Mutations in a nanobody against a Flavobacteriales sorting domain protein

The starting design was a 124-residue nanobody that rested its third binding loop, CDR3, on the strands of its target, a secretion system C-terminal sorting domain-containing protein from a Flavobacteriales bacterium. All structures and effects described here are predictions from a structural model, plausible but not verified by experiment.

The target sequence, possibly one domain of the protein: MIIQPTMLNTSSAIEIQIQENSGTMVIKYNPQTDRTIYDLCDLNGRVIQTGPIHQEETVLDISSLSARKYVMLIVDGDRVISQRVTLAA

The starting nanobody: QVQLQESGGGLVQAGGSLRLSCATSTHISSFYAIAWFRQAPGKEREFVAVLWGDDGSTDYANSVKNRFTISRDNAKNTVYLQMNSLKPEDTAVYYCAALWVPVRSVIERYYTNWGQGTQVTVSS

Predicted complex (target, then binder):
């Protein structure tokens, strides 16, 4: 399932592709700093998974994640971008 | 560019009270949250209180519960922190900060707009 991007008051676009057959998620985002990270959060703000973003595509293993709604946050220097993500059962 | 400015800091004796103000350059409803953080000398900045914009609810750090109250005046675009029963350990620079992303979090790195801070000193 491809999640349509939600535009926030930021300058960067994000795209998230979910490959349920392989239990992976691809984050498409061009980092502007060498300190860029993603935080995959539940709706209560708990960080479930975190990692670096070094290049345009970052692949995550999501095979252990429950079918529910999440928020993907990208923290890129002074910029924070969010995208809702729904994992289907 | 949205601006936040704290005021109301000062020197106060233990057991006293102080009210901090955080004036914003836009309507409070524009933010997902406004929060207060504080930093004591030589320590990491820590969460104090948050006002959530979606339902008006509030949350507090355990160290300040029942002593501090966060509130807002929408007409003045201002968020307040009422600090009662102050203790020397409340001595810090207090910052207000804004959260734009729709996640209920007090993790500091998600707050992208910060004031310059106001000093609170509590003498014993």
């Amino acid at each position: 399932m491809i999640i349509q991007p939600t535009m926030l008051n930021t300058s960067s676009a994000i795209e998230i592709q979910i490959q349920e057959n392989s239990g992976t998620m691809v984050i498409k985002y061009n980092p502007q700093t060498d300190r860029t990270i993603y935080d995959l959060c539940d709706l209560n703000g708990r960080v479930i998974q975190t990692g670096p973003i070094h290049q345009e595509e970052t692949v995550l293993d999501i095979s252990s994640l429950s079918a529910r709604k999440y928020v993907m946050l990208i923290v890129d220097g002074d910029r924070v971008i969010s995208q809702r993500v729904t994992l289907a059962a | 560019q949205v601006q936040l400015q704290e005021s109301g800091g000062g020197l106060v004796q233990a057991g006293g009270s102080l009210r901090l103000s955080c004036a914003t350059s836009t309507h409070i409803s524009s933010f997902y949250a406004i929060a207060w953080f504080r930093q004591a000398p030589g320590k990491e900045r820590e969460f104090v209180a948050v006002l959530w914009g979606d339902d008006g609810s509030t949350d507090y750090a355990n160290s300040v519960k029942n002593r501090f109250t966060i509130s807002r005046d929408n007409a003045k675009n201002t968020v307040y922190l009422q600090m009662n029963s102050l203790k020397p350990e409340d001595t810090a620079v207090y910052y207000c900060a804004a959260l734009w992303v729709p996640v209920r979090s007090v993790i500091e790195r998600y707050y992208t707009n910060w004031g310059q801070g106001t000093q609170v000193t509590v003498s014993s």

Residues are numbered sequentially along each chain, not by an antibody scheme. The binder's Val101, Val103, Tyr110 and Thr112 covered a hydrophobic patch formed by the target's Leu73, Val75 and Val80. Beside it, target Asp39 made a salt bridge with the binder's Arg109 and a hydrogen bond with its Tyr110. All mutations were in the binder, and in CDR3 unless noted.

The first design changed proline 102 to asparagine and serine 105 to asparagine. The original residues only grazed target Ser82 and Gly45, respectively. Predicted binding by this variant trailed far behind that of the starting design. Asn105 hydrogen-bonded to the backbone of target Gly45, but Asn102 found no lasting partner. Losing the rigid proline may have loosened the loop.

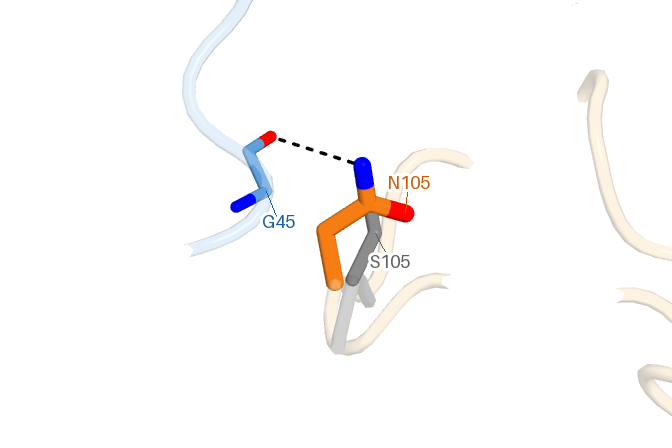
Serine 105 to asparagine beside target Gly45, with the old side chain gray, the new one orange and the target blue. Each close-up shows one of several predicted models, with close polar atoms joined by dashes; the text follows the consensus of the predictions, so the two can differ.

The next design changed tyrosine 110 to leucine and threonine 112 to valine. The tyrosine had bonded to target Asp39 and lain against Leu73 and Val75, while the threonine touched Val80. The binder's modelled hold on the target was much weaker, with no reliable pose. Leucine cannot supply tyrosine's hydrogen bond, though either mutation could have been responsible.

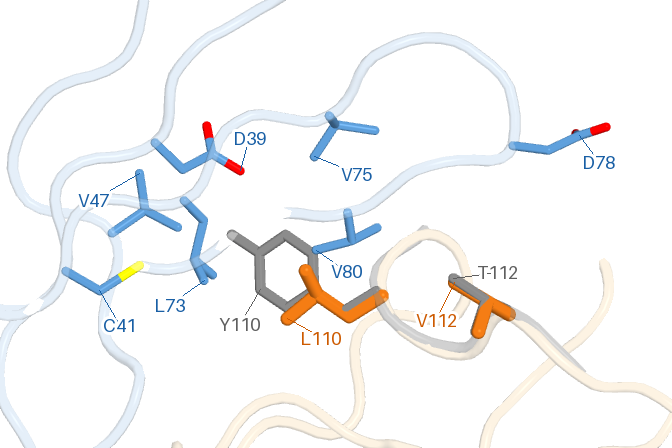
Tyrosine 110 to leucine and threonine 112 to valine, overlaid on the earlier pose near target Asp39, Leu73 and Val80.

Arginine 109 to tyrosine replaced the residue that paired with target Asp39 and leaned on Ile37 and Val75. Binding after this mutation was predicted to be far weaker. The nanobody could not be placed with confidence, probably because a neutral ring cannot form the salt bridge.

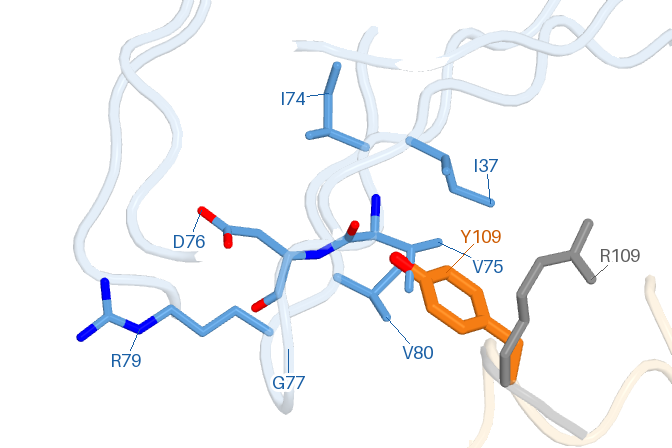
Arginine 109 to tyrosine, overlaid on the earlier pose near target Ile37 and Val75.

Valine 103 to methionine came with arginine 104 to glutamine. The valine had rested on target Leu73, and the arginine brushed Asn44 and Gly45. As a variant of the starting design, this was a much weaker binder in the model. Its position was uncertain, but the long, flexible methionine may have fitted less well than compact valine.

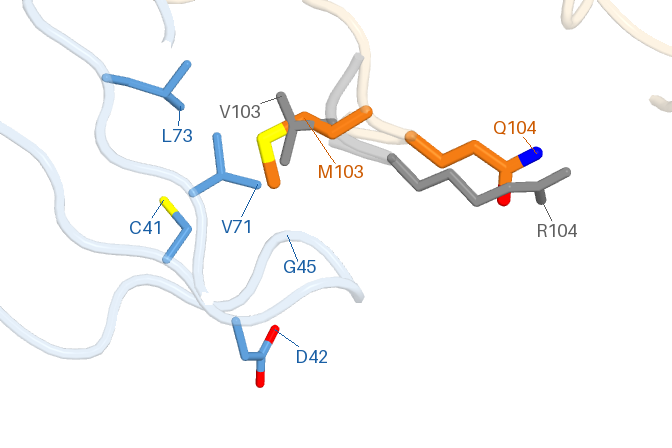
Valine 103 to methionine and arginine 104 to glutamine, near target Gly45, Val71 and Leu73.

Valine 101 to tyrosine enlarged a side chain that sat against target Leu73, Val80 and Ser82. For this variant, binding was expected to deteriorate sharply. No dependable complex emerged, suggesting too little room for an aromatic ring.

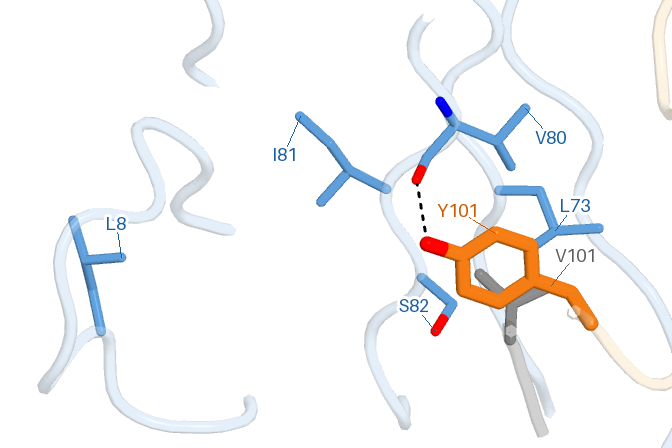
Valine 101 to tyrosine, near target Leu73, Val80 and Ser82.

Another design changed arginine 104 to serine and arginine 109 to serine. The former had skimmed target Asn44 and Gly45, and the latter paired with Asp39. Computed binding fell far short of that of the starting design. The pose was unresolved, and the missing salt bridge was again a plausible cause, though the two mutations were not separated.

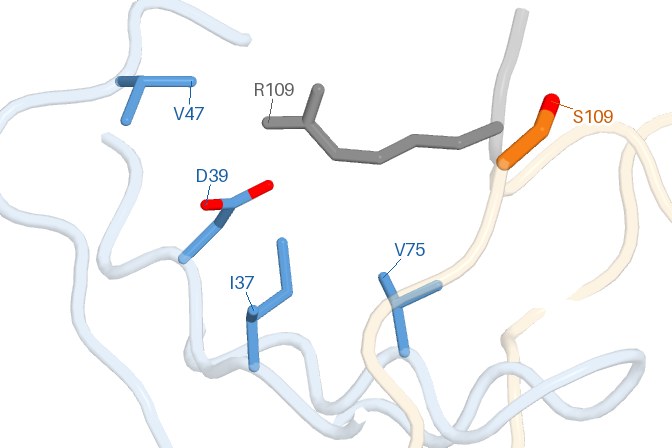
Arginine 109 to serine, overlaid on the earlier pose near target Ile37, Asp39 and Val75.

Tyrosine 32 to phenylalanine, in CDR1, was combined with valine 101 to alanine. The tyrosine had no regular contact with the target, whereas the valine touched its Leu73, Val80 and Ser82. The binder's predicted hold was stronger, and this became the best design so far, with both mutations carried forward. Phe32 stayed off the interface and Ala101 touched only target Leu73, but contacts appeared nearby. The binder's Pro102 met target Arg84, its Tyr110 reached target Cys41, and its Arg104 formed a backbone-to-backbone hydrogen bond with target Leu43. A smaller residue at 101 may have let the loop settle more closely, although a contribution from Phe32 could not be excluded.

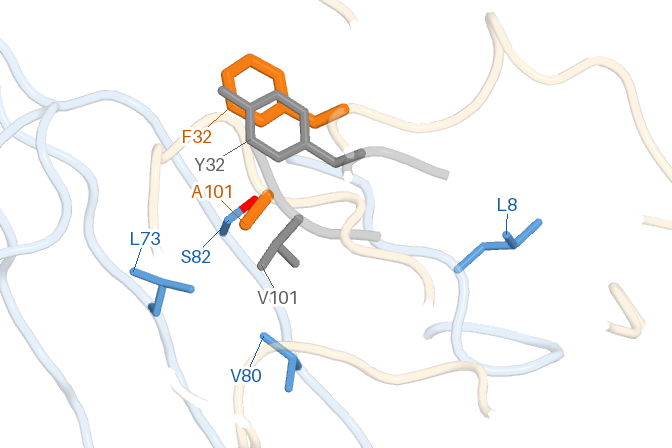
Valine 101 to alanine and tyrosine 32 to phenylalanine, with target Leu73, Val80 and Ser82.

On that background came glycine 53 to leucine, in CDR2, and valine 103 to phenylalanine. The glycine had no stable contact, and the valine lay on target Leu73. Modelled binding after these mutations was much weaker. Leu53 did not engage the target, while Phe103 spread over its Cys41, Gly45, Val71 and Leu73. The backbone bond to target Leu43 disappeared, as did the contacts of Arg109 with target Val75 and Tyr110 with target Cys41. The ring may have displaced its neighbours.

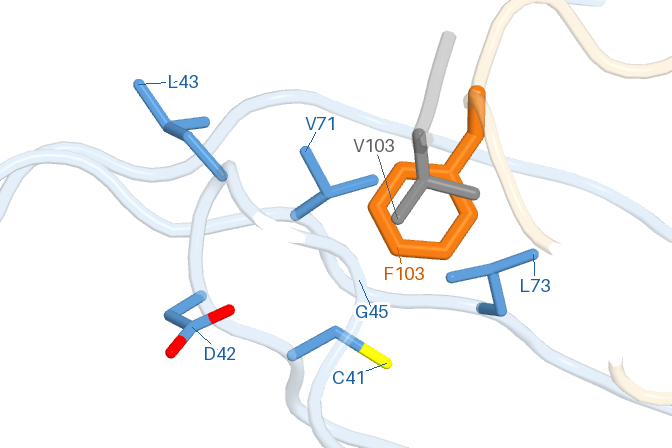
Valine 103 to phenylalanine, near target Cys41, Gly45, Val71 and Leu73.

Alanine 101 to lysine was paired with tyrosine 110 to tryptophan. Both old residues had touched target Leu73, and the tyrosine also met Asp39, Cys41 and Val75. This variant was predicted to be a far weaker binder than the best design so far. It had no convincing pose, and either larger side chain could have crowded the hydrophobic patch.

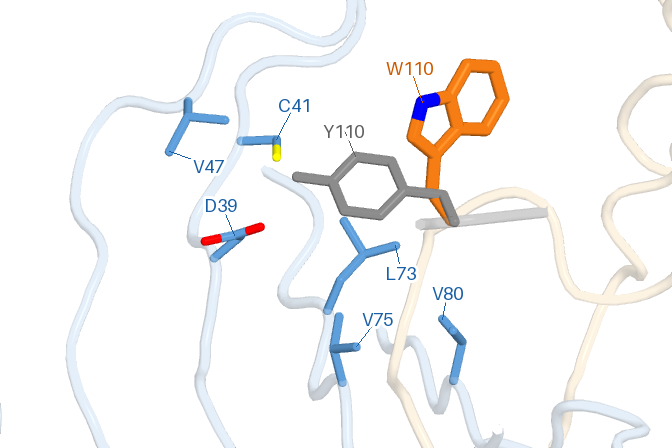
Tyrosine 110 to tryptophan, overlaid on the earlier pose near target Asp39, Cys41, Leu73 and Val75.

Valine 103 to phenylalanine was then made alone, again at the contact with target Leu73. Binding was expected to deteriorate greatly. The ring made the same contacts as before, and the nanobody shifted. Its Thr112 gained target Asp78, but Pro102 left target Arg84, Arg109 left target Val75, and the backbone bond to target Leu43 broke. Bulk at 103 thus seemed enough to unseat the loop without any change at 53.

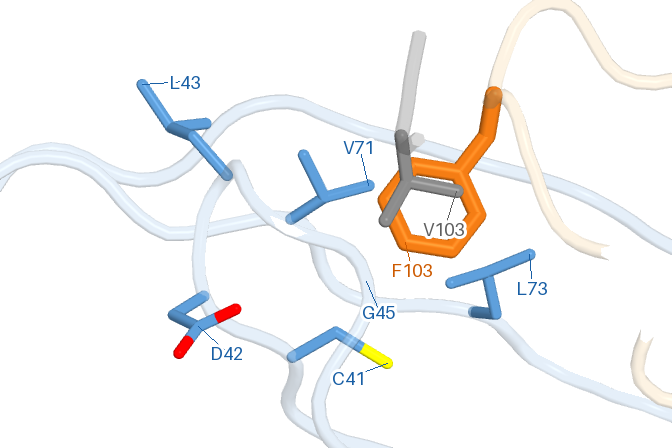
Valine 103 to phenylalanine, with target Cys41, Leu43, Val71 and Leu73.

Tyrosine 110 to phenylalanine removed just the hydroxyl from the residue that bonded to target Asp39. Computed binding lagged far behind that of the best design so far. Although the ring remained, no clear binding position did, which pointed to the importance of the hydrogen bond.

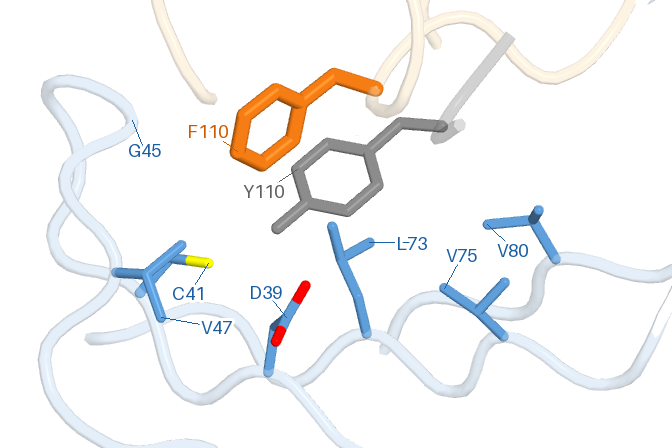
Tyrosine 110 to phenylalanine, near target Asp39, Cys41, Leu73 and Val75.

Valine 103 to threonine swapped a methyl for a hydroxyl next to target Leu73. The binder's hold was much weaker in the model, and its placement was doubtful. Since the two side chains are similar in shape, the likely cost was putting a polar group against a hydrophobic surface.

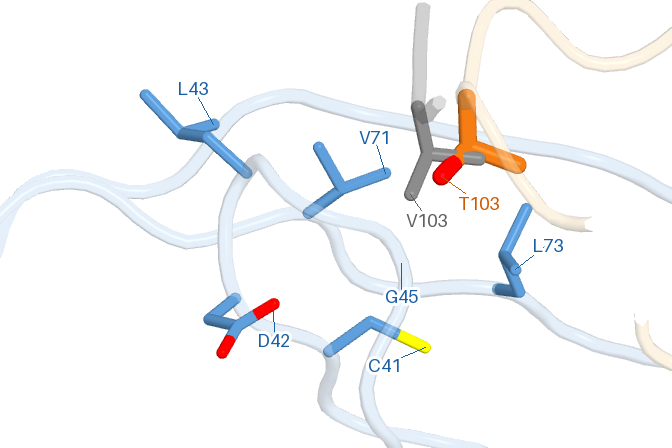
Valine 103 to threonine, near target Cys41, Val71 and Leu73.

Arginine 109 to tyrosine was repeated on the best design so far, where the arginine still paired with target Asp39. Predicted binding afterwards was far weaker, with no settled pose. The loop's added contacts apparently could not make up for the lost charge.

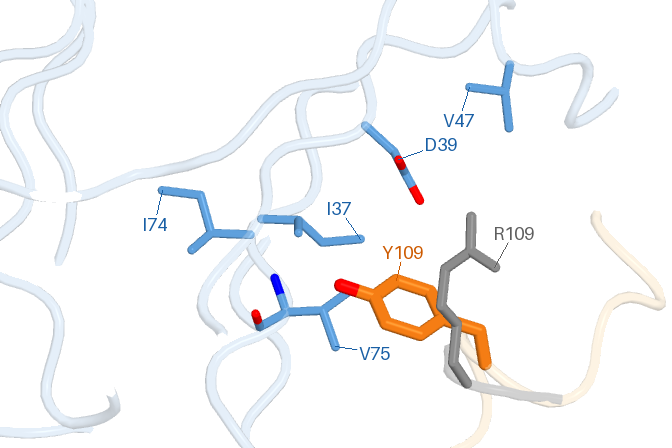
Arginine 109 to tyrosine, overlaid on the earlier pose near target Ile37, Asp39 and Val75.

Alanine 101 to glycine removed the methyl group that touched target Leu73. This variant was modelled as a much weaker binder and could not be positioned reliably. Glycine probably gave up useful packing while making the loop more flexible.

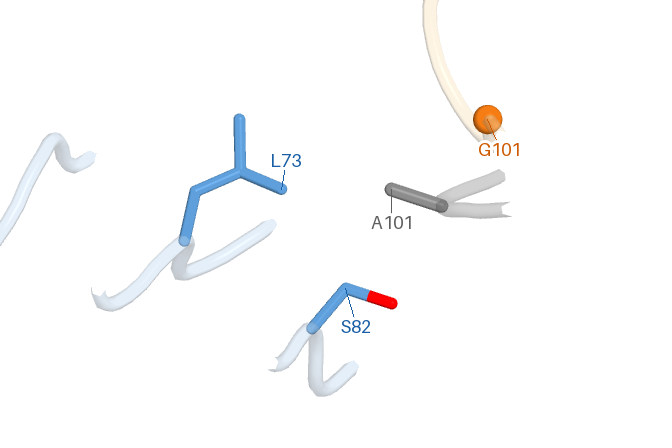
Alanine 101 to glycine, near target Leu73 and Ser82.

Tryptophan 100 to arginine came with serine 105 to leucine. The tryptophan had lain against target Leu8, and the serine only just reached Gly45. For this variant, predicted binding deteriorated steeply. Trading a hydrophobic contact for a charge may have hurt, but without a trustworthy pose the cause remained open.

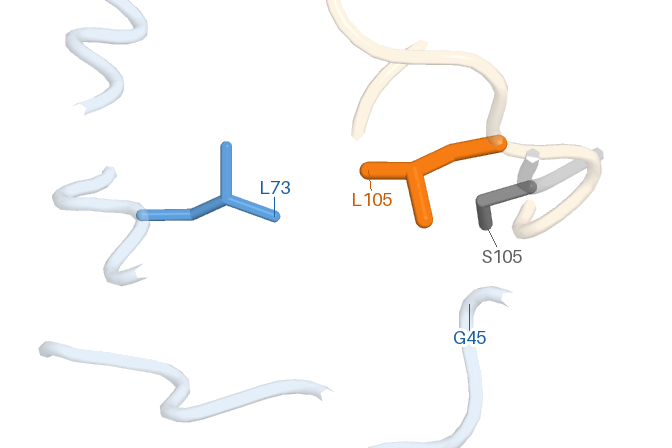
Serine 105 to leucine, near target Gly45 and Leu73.

Isoleucine 107 to arginine replaced a residue in faint contact with target Gly45 and Val47. Predicted binding surpassed that of the best design so far, and the mutation was kept. Arg107 hydrogen-bonded to the backbone of target Gly45, while Arg109 lost its contact with target Val75. A long hydrogen-bond donor probably suited the backbone of this target loop better than a hydrocarbon side chain did.

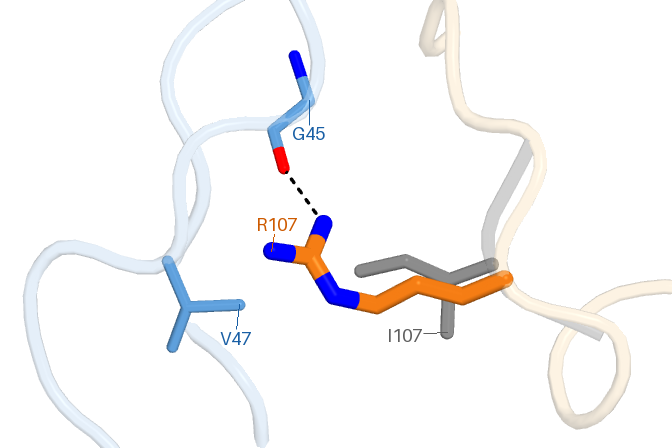
Isoleucine 107 to arginine, near target Gly45 and Val47.

With Arg107 in place, tyrosine 110 to phenylalanine was tried again. The tyrosine still bonded to target Asp39 and covered Cys41, Leu73 and Val75. The binder's computed hold was far weaker and its pose indeterminate. The new bond to target Gly45 seemed no substitute for the one to Asp39.

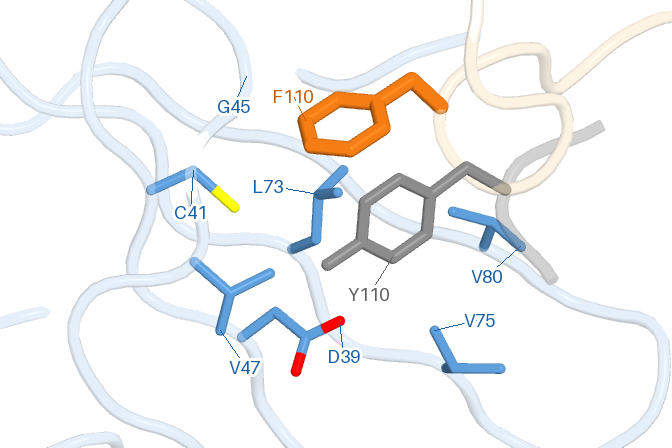
Tyrosine 110 to phenylalanine, with target Asp39, Cys41, Gly45 and Leu73.

Proline 102 to valine was combined with arginine 104 to tyrosine. The proline had rested on target Val71 and Arg84, while the arginine touched Asn44 and bonded through its backbone to Leu43. Binding after these mutations was predicted to be much weaker, and the complex was poorly defined. Tyrosine can in principle make the same backbone bond, so altered loop shape or crowding may have been the cause.

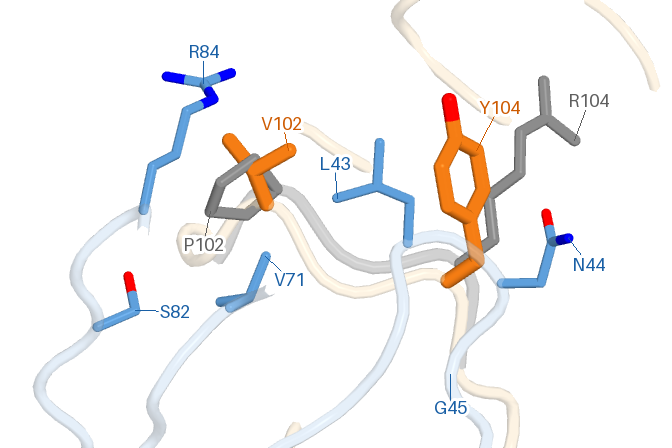
Arginine 104 to tyrosine and proline 102 to valine, overlaid on the earlier pose near target Leu43, Asn44, Val71 and Arg84.

The best design overall carried tyrosine 32 to phenylalanine, valine 101 to alanine and isoleucine 107 to arginine. It was predicted to bind far better than the starting design, with a confidently modelled interface.

Its sequence: QVQLQESGGGLVQAGGSLRLSCATSTHISSFFAIAWFRQAPGKEREFVAVLWGDDGSTDYANSVKNRFTISRDNAKNTVYLQMNSLKPEDTAVYYCAALWAPVRSVRERYYTNWGQGTQVTVSS

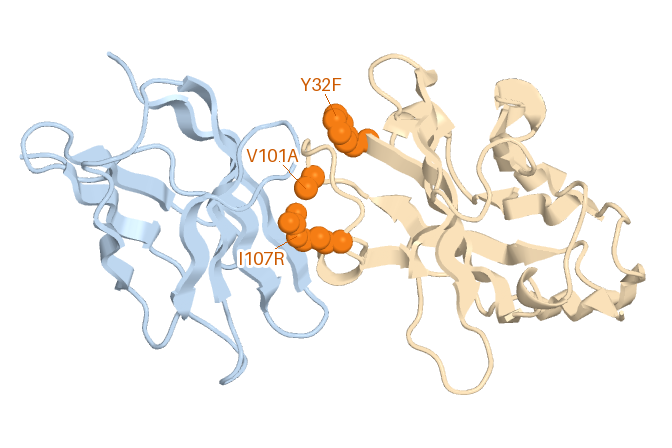
The final complex, with the target pale blue, the binder pale orange and the side chains that differ from the start as orange spheres.

The predictions favored a CDR3 that gave target Asp39 two partners: a positively charged arginine at 109, and a tyrosine at 110 whose ring also covered target Cys41, Leu73 and Val75. Over the hydrophobic strands they favored small nonpolar side chains, alanine at 101 and valine at 103, with Pro102 retained against target Val71 and Arg84, and Thr112 against target Val80. The target loop from Leu43 to Gly45 was best met by hydrogen bonds to its backbone, from the binder's backbone at 104 and an arginine at 107. The predictions argued against removing the charge at 109 or the hydroxyl at 110, against aromatic bulk at 101 or 103, and against glycine at 101 or polar threonine at 103.